Researcher: The target is an Rrf2 family protein from Desulfovibrio.

Target sequence: MKLSAKTRYAARILFYMAKHVMNEPISSNLLAAKTGISSQFIEQILRQLRLAGITGSVRGAKGGHILLRKPEELTFGCIVKLMEGGIELAGCLENPRNCSRFGDCAVRKAWESLQGTLDGALESITMEDLLRDKELFSAL

Starting minibinder: SKYKRLGKDLLKKWIKNKKGLDLDDEIIDLIFDAAVAAMSGDEKKQKKLRKKARKKIKEEIKKKLAS

Structure prediction before any mutation:
């Protein structure tokens, strides 16, 4: 399996922040050093996380970034949606009544099952679940 | 069959394009077979295959975050 670089980096940033003391700001430089992400990429990702309300910023010499969501509330599905733009499958799955090409309920059921299986898996994987993995915690 | 393999290839490309995930063929097989079970009304098989797909996806995410 391959993840986009942006999604993988966002997940590593959030993992480190959730592993760290939640109430202490973490500088972009420290995050870059601990995650191995380039300064250019990390600033882009942190901006997106902040705009989405997942992280906040604290100003000043001891400022930095803080996590605003609990690890059990941060799903991998949320990260994918934020980083990949959240594009749905077919338009008829978003609005079934407008699907003139798919009058067959069997085809619609197949597409709904595909989307439900994938999205259900992504939404069931929380940052807390990842933190509890002993091998991943040691590696990151 | 020829159509099953084509359907799986299209699904893989579609997920990569829409979700940014390049899933292994094993995971694609599970997702595809769960959808076939849904079309047949086989809820027990659908649920079983979904559970397996979820487990595999979680394992792969952990591997990719660690690498």
């Amino acid at each position: 399996m391959k993840l986009s670089a942006k999604t993988r980096y966002a997940a590593r940033i959030l993992f480190y922040m959730a592993k760290h003391v939640m109430n202490e700001p973490i500088s972009s430089n420290l995050l870059a050093a601990k995650t191995g992400i380039s300064s250019q990429f990390i600033e882009q990702i942190l901006r997106q996380l902040r705009l989405a309300g997942i992280t906040g910023s604290v100003r000043g010499a001891k400022g930095g970034h803080i996590l605003l969501r609990k690890p059990e509330e941060l799903t991998f599905g949320c990260i994918v949606k934020l980083m990949e733009g959240g594009i749905e499958l077919a338009g008829c799955l978003e609005n079934p009544r407008n699907c003139s090409r798919f009058g067959d309920c069997a085809v619609r059921k197949a597409w709904e099952s595909l989307q439900g299986t994938l999205d259900g898996a992504l939404e069931s994987i929380t940052m807390e679940d990842l933190l509890r993995d002993k091998e991943l915690f040691s590696a990151l | 069959s020829k159509y099953k393999r084509l359907g799986k290839d299209l699904l893989k490309k579609w997920i990569k394009n829409k979700k940014g995930l390049d899933l292994d063929d094993e995971i694609i097989d599970l997702i595809f077979d769960a959808a076939v079970a849904a079309m047949s009304g086989d809820e027990k098989k659908q649920k079983k295959l979904r559970k397996k797909a979820r487990k595999k996806i979680k394992e792969e995410i952990k591997k990719k975050l660690a690498s």

Modeller: Every structure and binding effect discussed here is computed rather than measured.

Researcher: Does the binder lose affinity with glutamate in place of Arg54 and lysine in place of Leu65?

Modeller: Yes, a large loss is predicted. Both positions lie in the binder's third helix. Originally, Arg54 rests against target Ala121, while Leu65 touches target Arg8 and Ala11 and hydrogen-bonds through its backbone to Arg12. The variant cannot be placed reliably on the target, so its contacts are unknown. Lysine near two arginines is plausibly unfavourable, but the changes cannot be judged separately. The starting design remains the current lead.

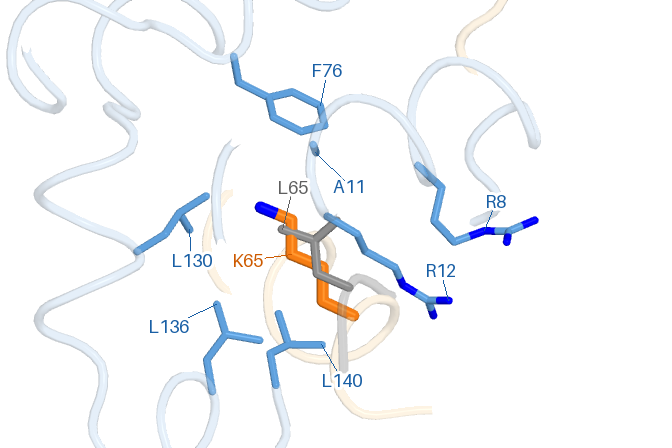
Lysine in place of Leu65, overlaid on the earlier pose, with the old side chain gray, the new one orange and target residues, including Arg8, Ala11 and Arg12, blue. The close-ups each come from a single predicted structure, whose polar contacts are dashed; some don't hold up in repeat predictions, and the text doesn't count them.

Researcher: Gain, loss or no change from isoleucine in place of Leu65?

Modeller: Essentially no change is predicted. Isoleucine keeps the contact with target Ala11 and the backbone bond to Arg12, and touches Phe76 instead of Arg8. A nonpolar side chain of the same size seems to serve equally well. Leucine stays.

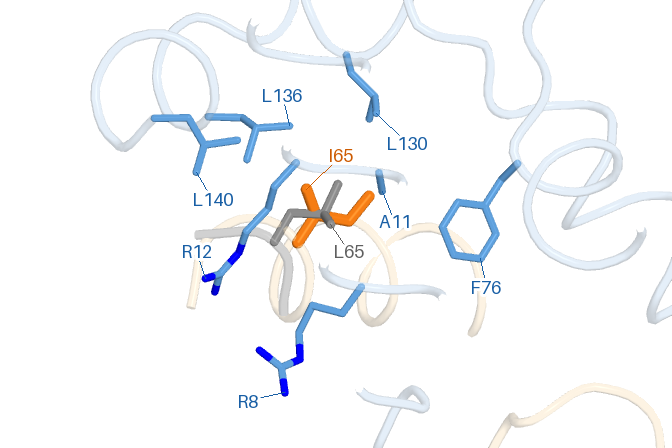
Isoleucine in place of Leu65, near target Arg8, Ala11, Arg12 and Phe76.

Researcher: How would you describe the impact of aspartate in place of Lys64?

Modeller: Positive, according to the prediction. This third-helix lysine lies against target Met1 and Leu3 and bonds to the Met1 backbone. Aspartate touches target Lys2 and Leu3, bonds to the Leu3 backbone and forms a salt bridge with Arg8. A negative charge probably suits this basic patch better. The variant becomes the current lead.

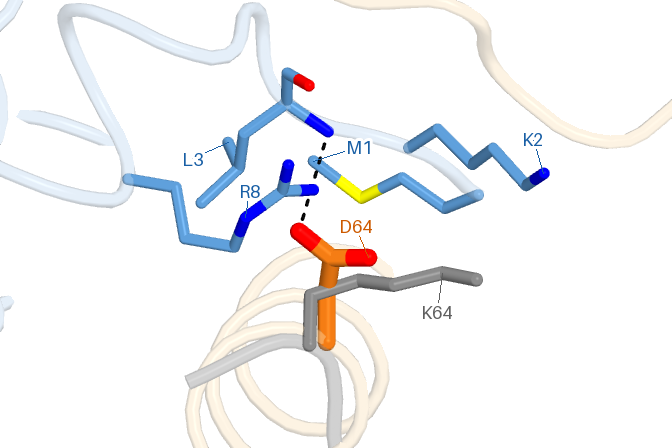
Aspartate in place of Lys64, with target Met1, Lys2, Leu3 and Arg8.

Researcher: True or false: glutamate in place of Lys18 would boost affinity.

Modeller: False; predicted affinity stays level. In the current lead, this first-helix lysine has no consistent target contact, and glutamate only grazes target Glu84. With so little contact, the charge seems to matter little. The change is not kept.

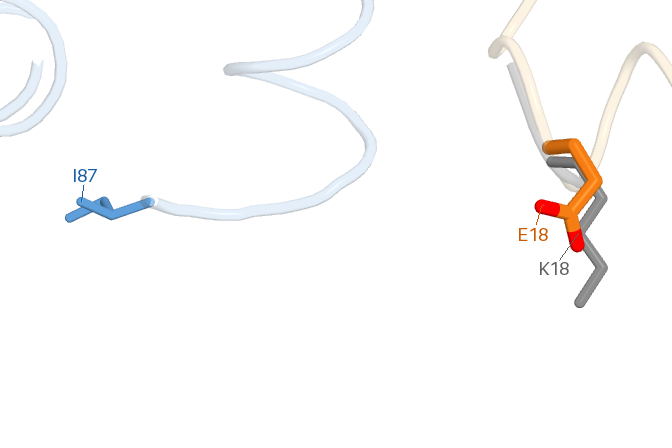
Glutamate in place of Lys18, with target Ile87.

Researcher: Characterise the binding outcome of tyrosine in place of Asp64.

Modeller: Impaired binding is predicted. Tyrosine lies against target Met1, Lys2, Leu3 and Arg8 and retains the bond to the Leu3 backbone, but the salt bridge disappears. Binder Leu65 also loses contact with target Leu3 and Arg8. The ring's surface apparently cannot make up for the missing charge and disturbed packing, so Asp64 stays.

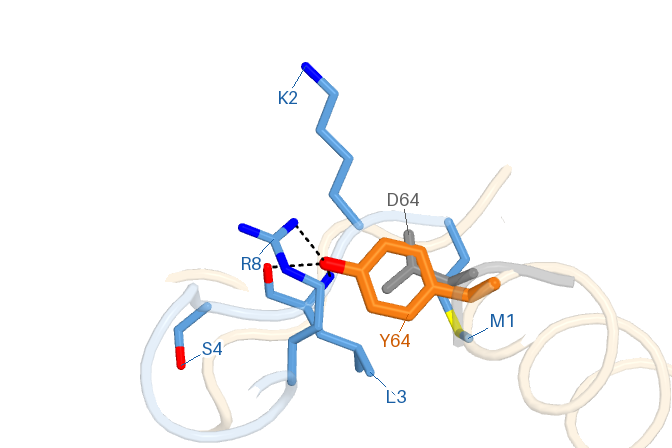
Tyrosine in place of Asp64, with target Met1, Lys2, Leu3, Ser4 and Arg8.

Researcher: Is binding worse or better with asparagine in place of Gly20?

Modeller: Neither; modelled binding is about the same. Both residues make a backbone-to-backbone hydrogen bond from this binder loop to target Ser4. Asparagine adds packing against target Ser4 and Glu84. Elsewhere the binder gains contacts with target Met1 but loses others with Gly116, Thr117 and Leu122, and these shifts may cancel. Glycine is retained.

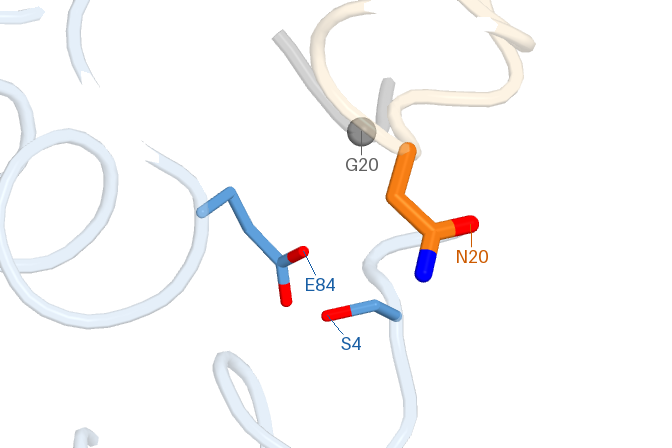
Asparagine in place of Gly20, with target Ser4 and Glu84.

Researcher: Does the variant with isoleucine in place of Asp24 lose affinity?

Modeller: No, affinity is expected to hold. The loop aspartate hydrogen-bonds to the backbone of target Met1, whereas isoleucine leans against that residue. Trading a polar contact for a nonpolar one appears roughly even, though contacts also shift along the binder's third helix. The current lead stands.

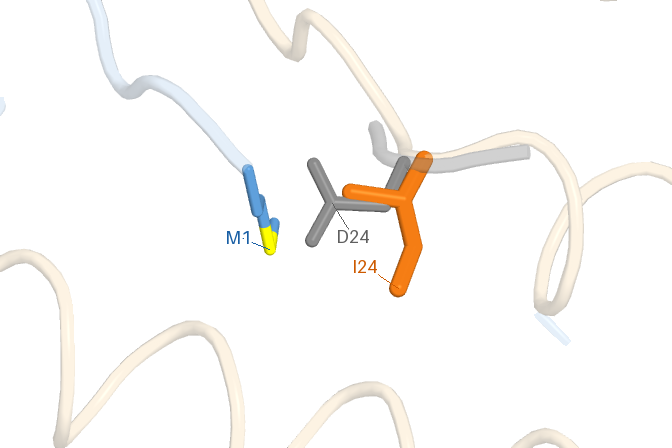
Isoleucine in place of Asp24, beside target Met1.

Researcher: Gain, loss or no change from tryptophan in place of Leu65?

Modeller: A predicted loss. Tryptophan reaches target Phe15, Phe76, Leu130, Leu136 and Leu140, but gives up Leu3, Arg8 and the backbone bond to Arg12. Binder Lys62 also loses its salt bridge to target Asp133. The ring may be too bulky to fit without displacing useful interactions, even though it touches more of the target. Leucine stays.

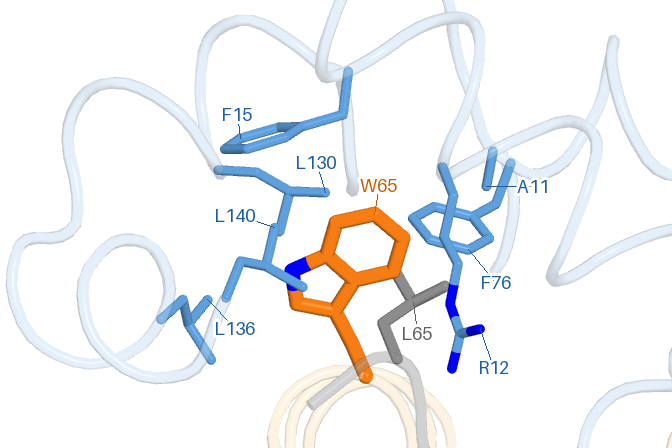
Tryptophan in place of Leu65, among target Ala11, Arg12, Phe15, Phe76, Leu130, Leu136 and Leu140.

Researcher: How would you describe the impact of tyrosine in place of Ile31 together with tryptophan in place of Asp64?

Modeller: Strongly negative, by prediction. In the binder's second helix, Ile31 touches target Leu114, and tyrosine adds Thr117 and Leu118. Tryptophan reaches target Thr7, Ala11 and Phe76 but forfeits the Arg8 salt bridge. The binder's loop also loses its backbone bonds to target Lys2 and Ser4. Those losses could explain the result, although this trial cannot divide the blame between the changes. Neither is kept.

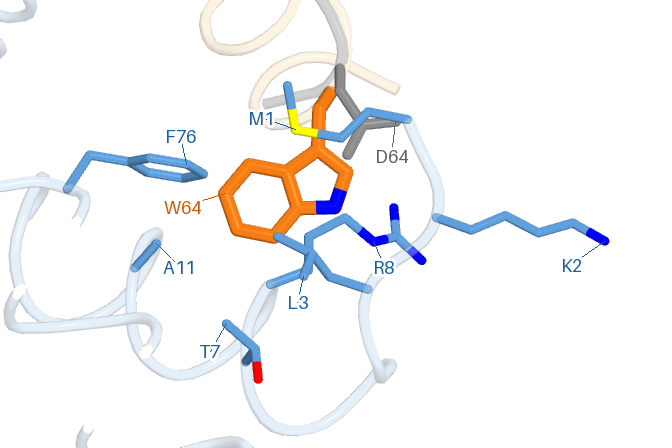
Tryptophan in place of Asp64, with target residues including Leu3, Thr7, Arg8, Ala11 and Phe76.

Researcher: True or false: leucine in place of Lys19 would boost affinity.

Modeller: True, predicted affinity goes up. At the end of the binder's first helix, lysine touches target Leu118 and forms a salt bridge with Asp119. Leucine instead meets target Val80 and Ile87. Covering these nonpolar side chains is probably worth more than a salt bridge that has to compete with water. Leu19 joins Asp64 in the current lead.

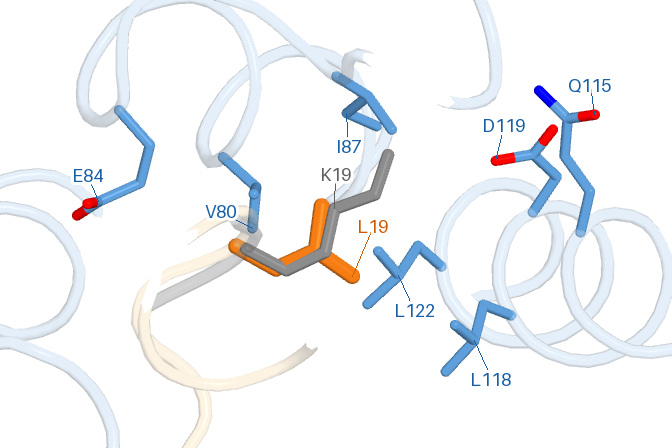
Leucine in place of Lys19, with target residues including Val80, Ile87, Leu118 and Asp119.

Researcher: Characterise the outcome of methionine in place of Leu21 plus leucine in place of Ala53.

Modeller: Greatly improved binding is predicted. In the binder's loop, Leu21 touches target Leu122, while the longer, flexible methionine also reaches Leu3 and Val80. In the third helix, Ala53 only brushes target Thr117, whereas leucine settles against Ala121. Other contacts shift, including the loss of binder Gln46's hydrogen bond to target Ser113. Fuller nonpolar packing is a likely explanation, but neither change can be credited alone. Both are carried forward.

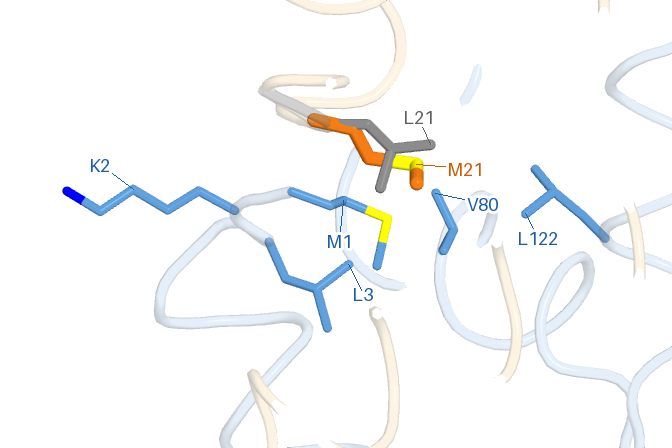
Methionine in place of Leu21, with target Met1, Lys2, Leu3, Val80 and Leu122.

Researcher: Is binding worse or better with serine in place of Ala35?

Modeller: Neither; the prediction is roughly unchanged. This second-helix alanine already sits against target Ser113 and Leu114, with a hydrogen bond to Ser113. Serine makes similar contacts and adds a hydrogen bond to target Thr117. That bond may only repay the cost of taking a hydroxyl out of water. Alanine stays.

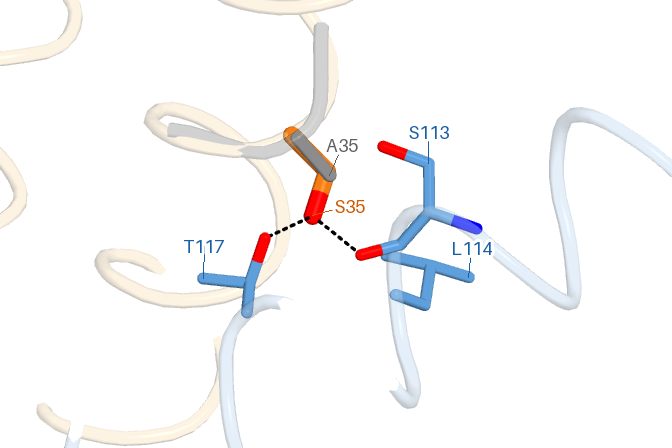
Serine in place of Ala35, with target Ser113, Leu114 and Thr117.

Researcher: Does the binder lose affinity with lysine in place of Ser40?

Modeller: No, computed affinity is preserved. Neither residue makes lasting contact with the target from this second-helix position, which probably explains why the added length and charge are tolerated. The change is not adopted.

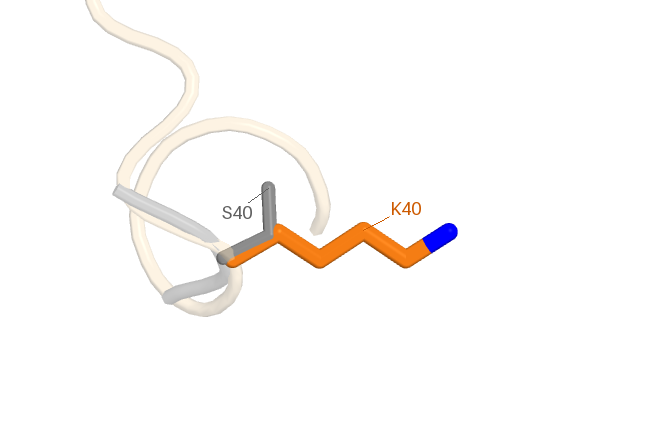
Lysine in place of Ser40, with no target residue near enough to show.

Researcher: Gain, loss or no change from arginine in place of Leu65?

Modeller: A large predicted loss. Leucine's contacts with target Arg8, Ala11 and Arg12 vanish, and arginine finds no stable partner. Binder Ser67 also loses its backbone bond to target Arg12. A long, positively charged side chain seems ill suited to a nonpolar site flanked by arginines. The current lead keeps leucine.

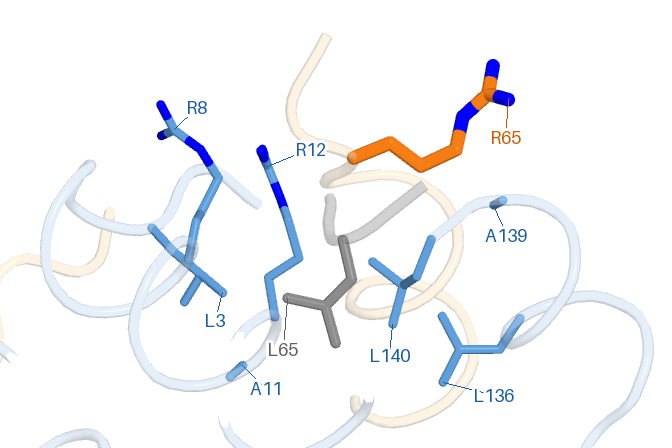
Arginine in place of Leu65, with target residues including Arg8, Ala11, Arg12 and Leu136.

Researcher: How would you describe the impact of proline in place of Leu23 combined with lysine in place of Leu65?

Modeller: Strongly negative, as modelled. In the binder's loop, Leu23 rests on target Met1, but proline scarcely reaches it, and binder Asp24 loses its bond to the Met1 backbone. Lysine, like arginine, holds none of Leu65's contacts. That fits a poor tolerance for positive charge there, though the rigid proline may also contribute. Both changes are dropped.

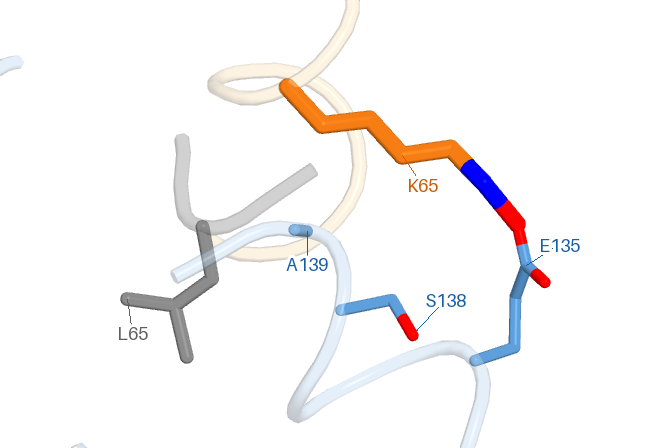
Lysine in place of Leu65, with the earlier binder overlaid on the new pose and target Glu135, Ser138 and Ala139 shown.

Researcher: True or false: phenylalanine in place of Glu60 would boost affinity.

Modeller: False; expected affinity stays level. This third-helix glutamate touches target Met1 and bonds to its backbone. Phenylalanine loses the bond but spreads across target Met1, Lys2 and Leu3, while binder Leu23 and Ile61 lose their Met1 contacts. The ring seems to gain about as much as it displaces, and glutamate stays.

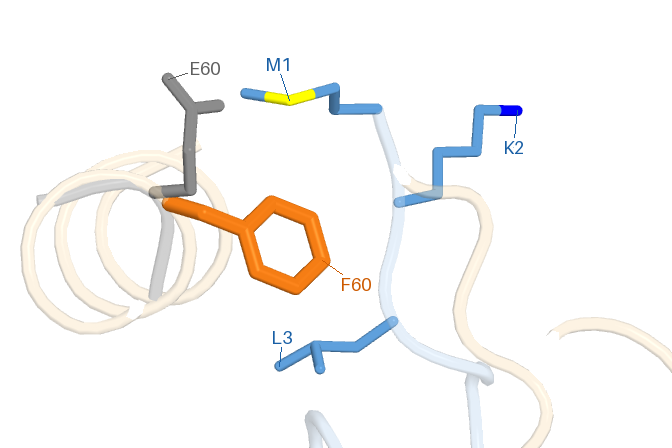
Phenylalanine in place of Glu60, with target Met1, Lys2 and Leu3.

Researcher: Which design comes out best overall?

Modeller: The one with leucine in place of Lys19, methionine in place of Leu21, leucine in place of Ala53 and aspartate in place of Lys64. It is predicted to bind far better than the starting design, with a confidently modelled interface.

Its sequence: SKYKRLGKDLLKKWIKNKLGMDLDDEIIDLIFDAAVAAMSGDEKKQKKLRKKLRKKIKEEIKKDLAS

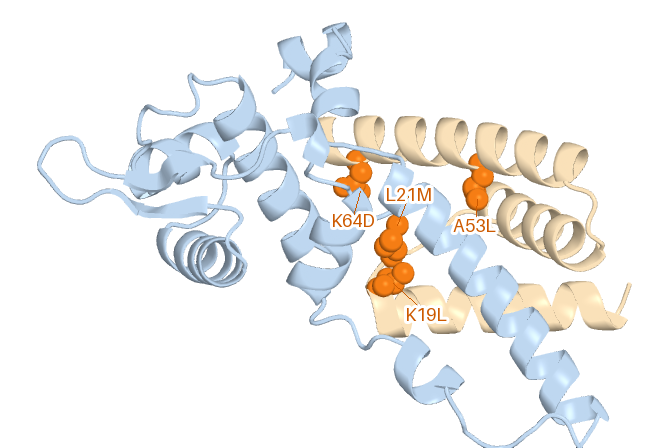
The whole final complex, with the target pale blue, the binder pale orange and the side chains that differ from the start as orange spheres.

Researcher: What does this target want from a binder?

Modeller: The predictions favour nonpolar side chains of moderate size against its helices. Binder Leu19 covers target Val80. Binder Met21 and Leu53, supported only as a pair, cover target Leu3, Val80, Leu122 and Ala121. Around them, binder Leu11, Trp14, Ile15 and Ile31 line the target helix from Trp111 to Leu118, and binder Ile57 and Ile61 meet target Ile125.

Near the target's N-terminus, they favour keeping the backbone bonds from binder positions 20 and 22 to target Ser4 and Lys2, with aspartate at binder position 64 facing target Arg8, and leucine or isoleucine at binder position 65.

They argue against positive charge or bulky aromatic rings at 64 and 65, while the changes tried at binder positions 18, 20, 24, 35, 40 and 60 make little predicted difference. An added contact has to be weighed against the interactions it displaces.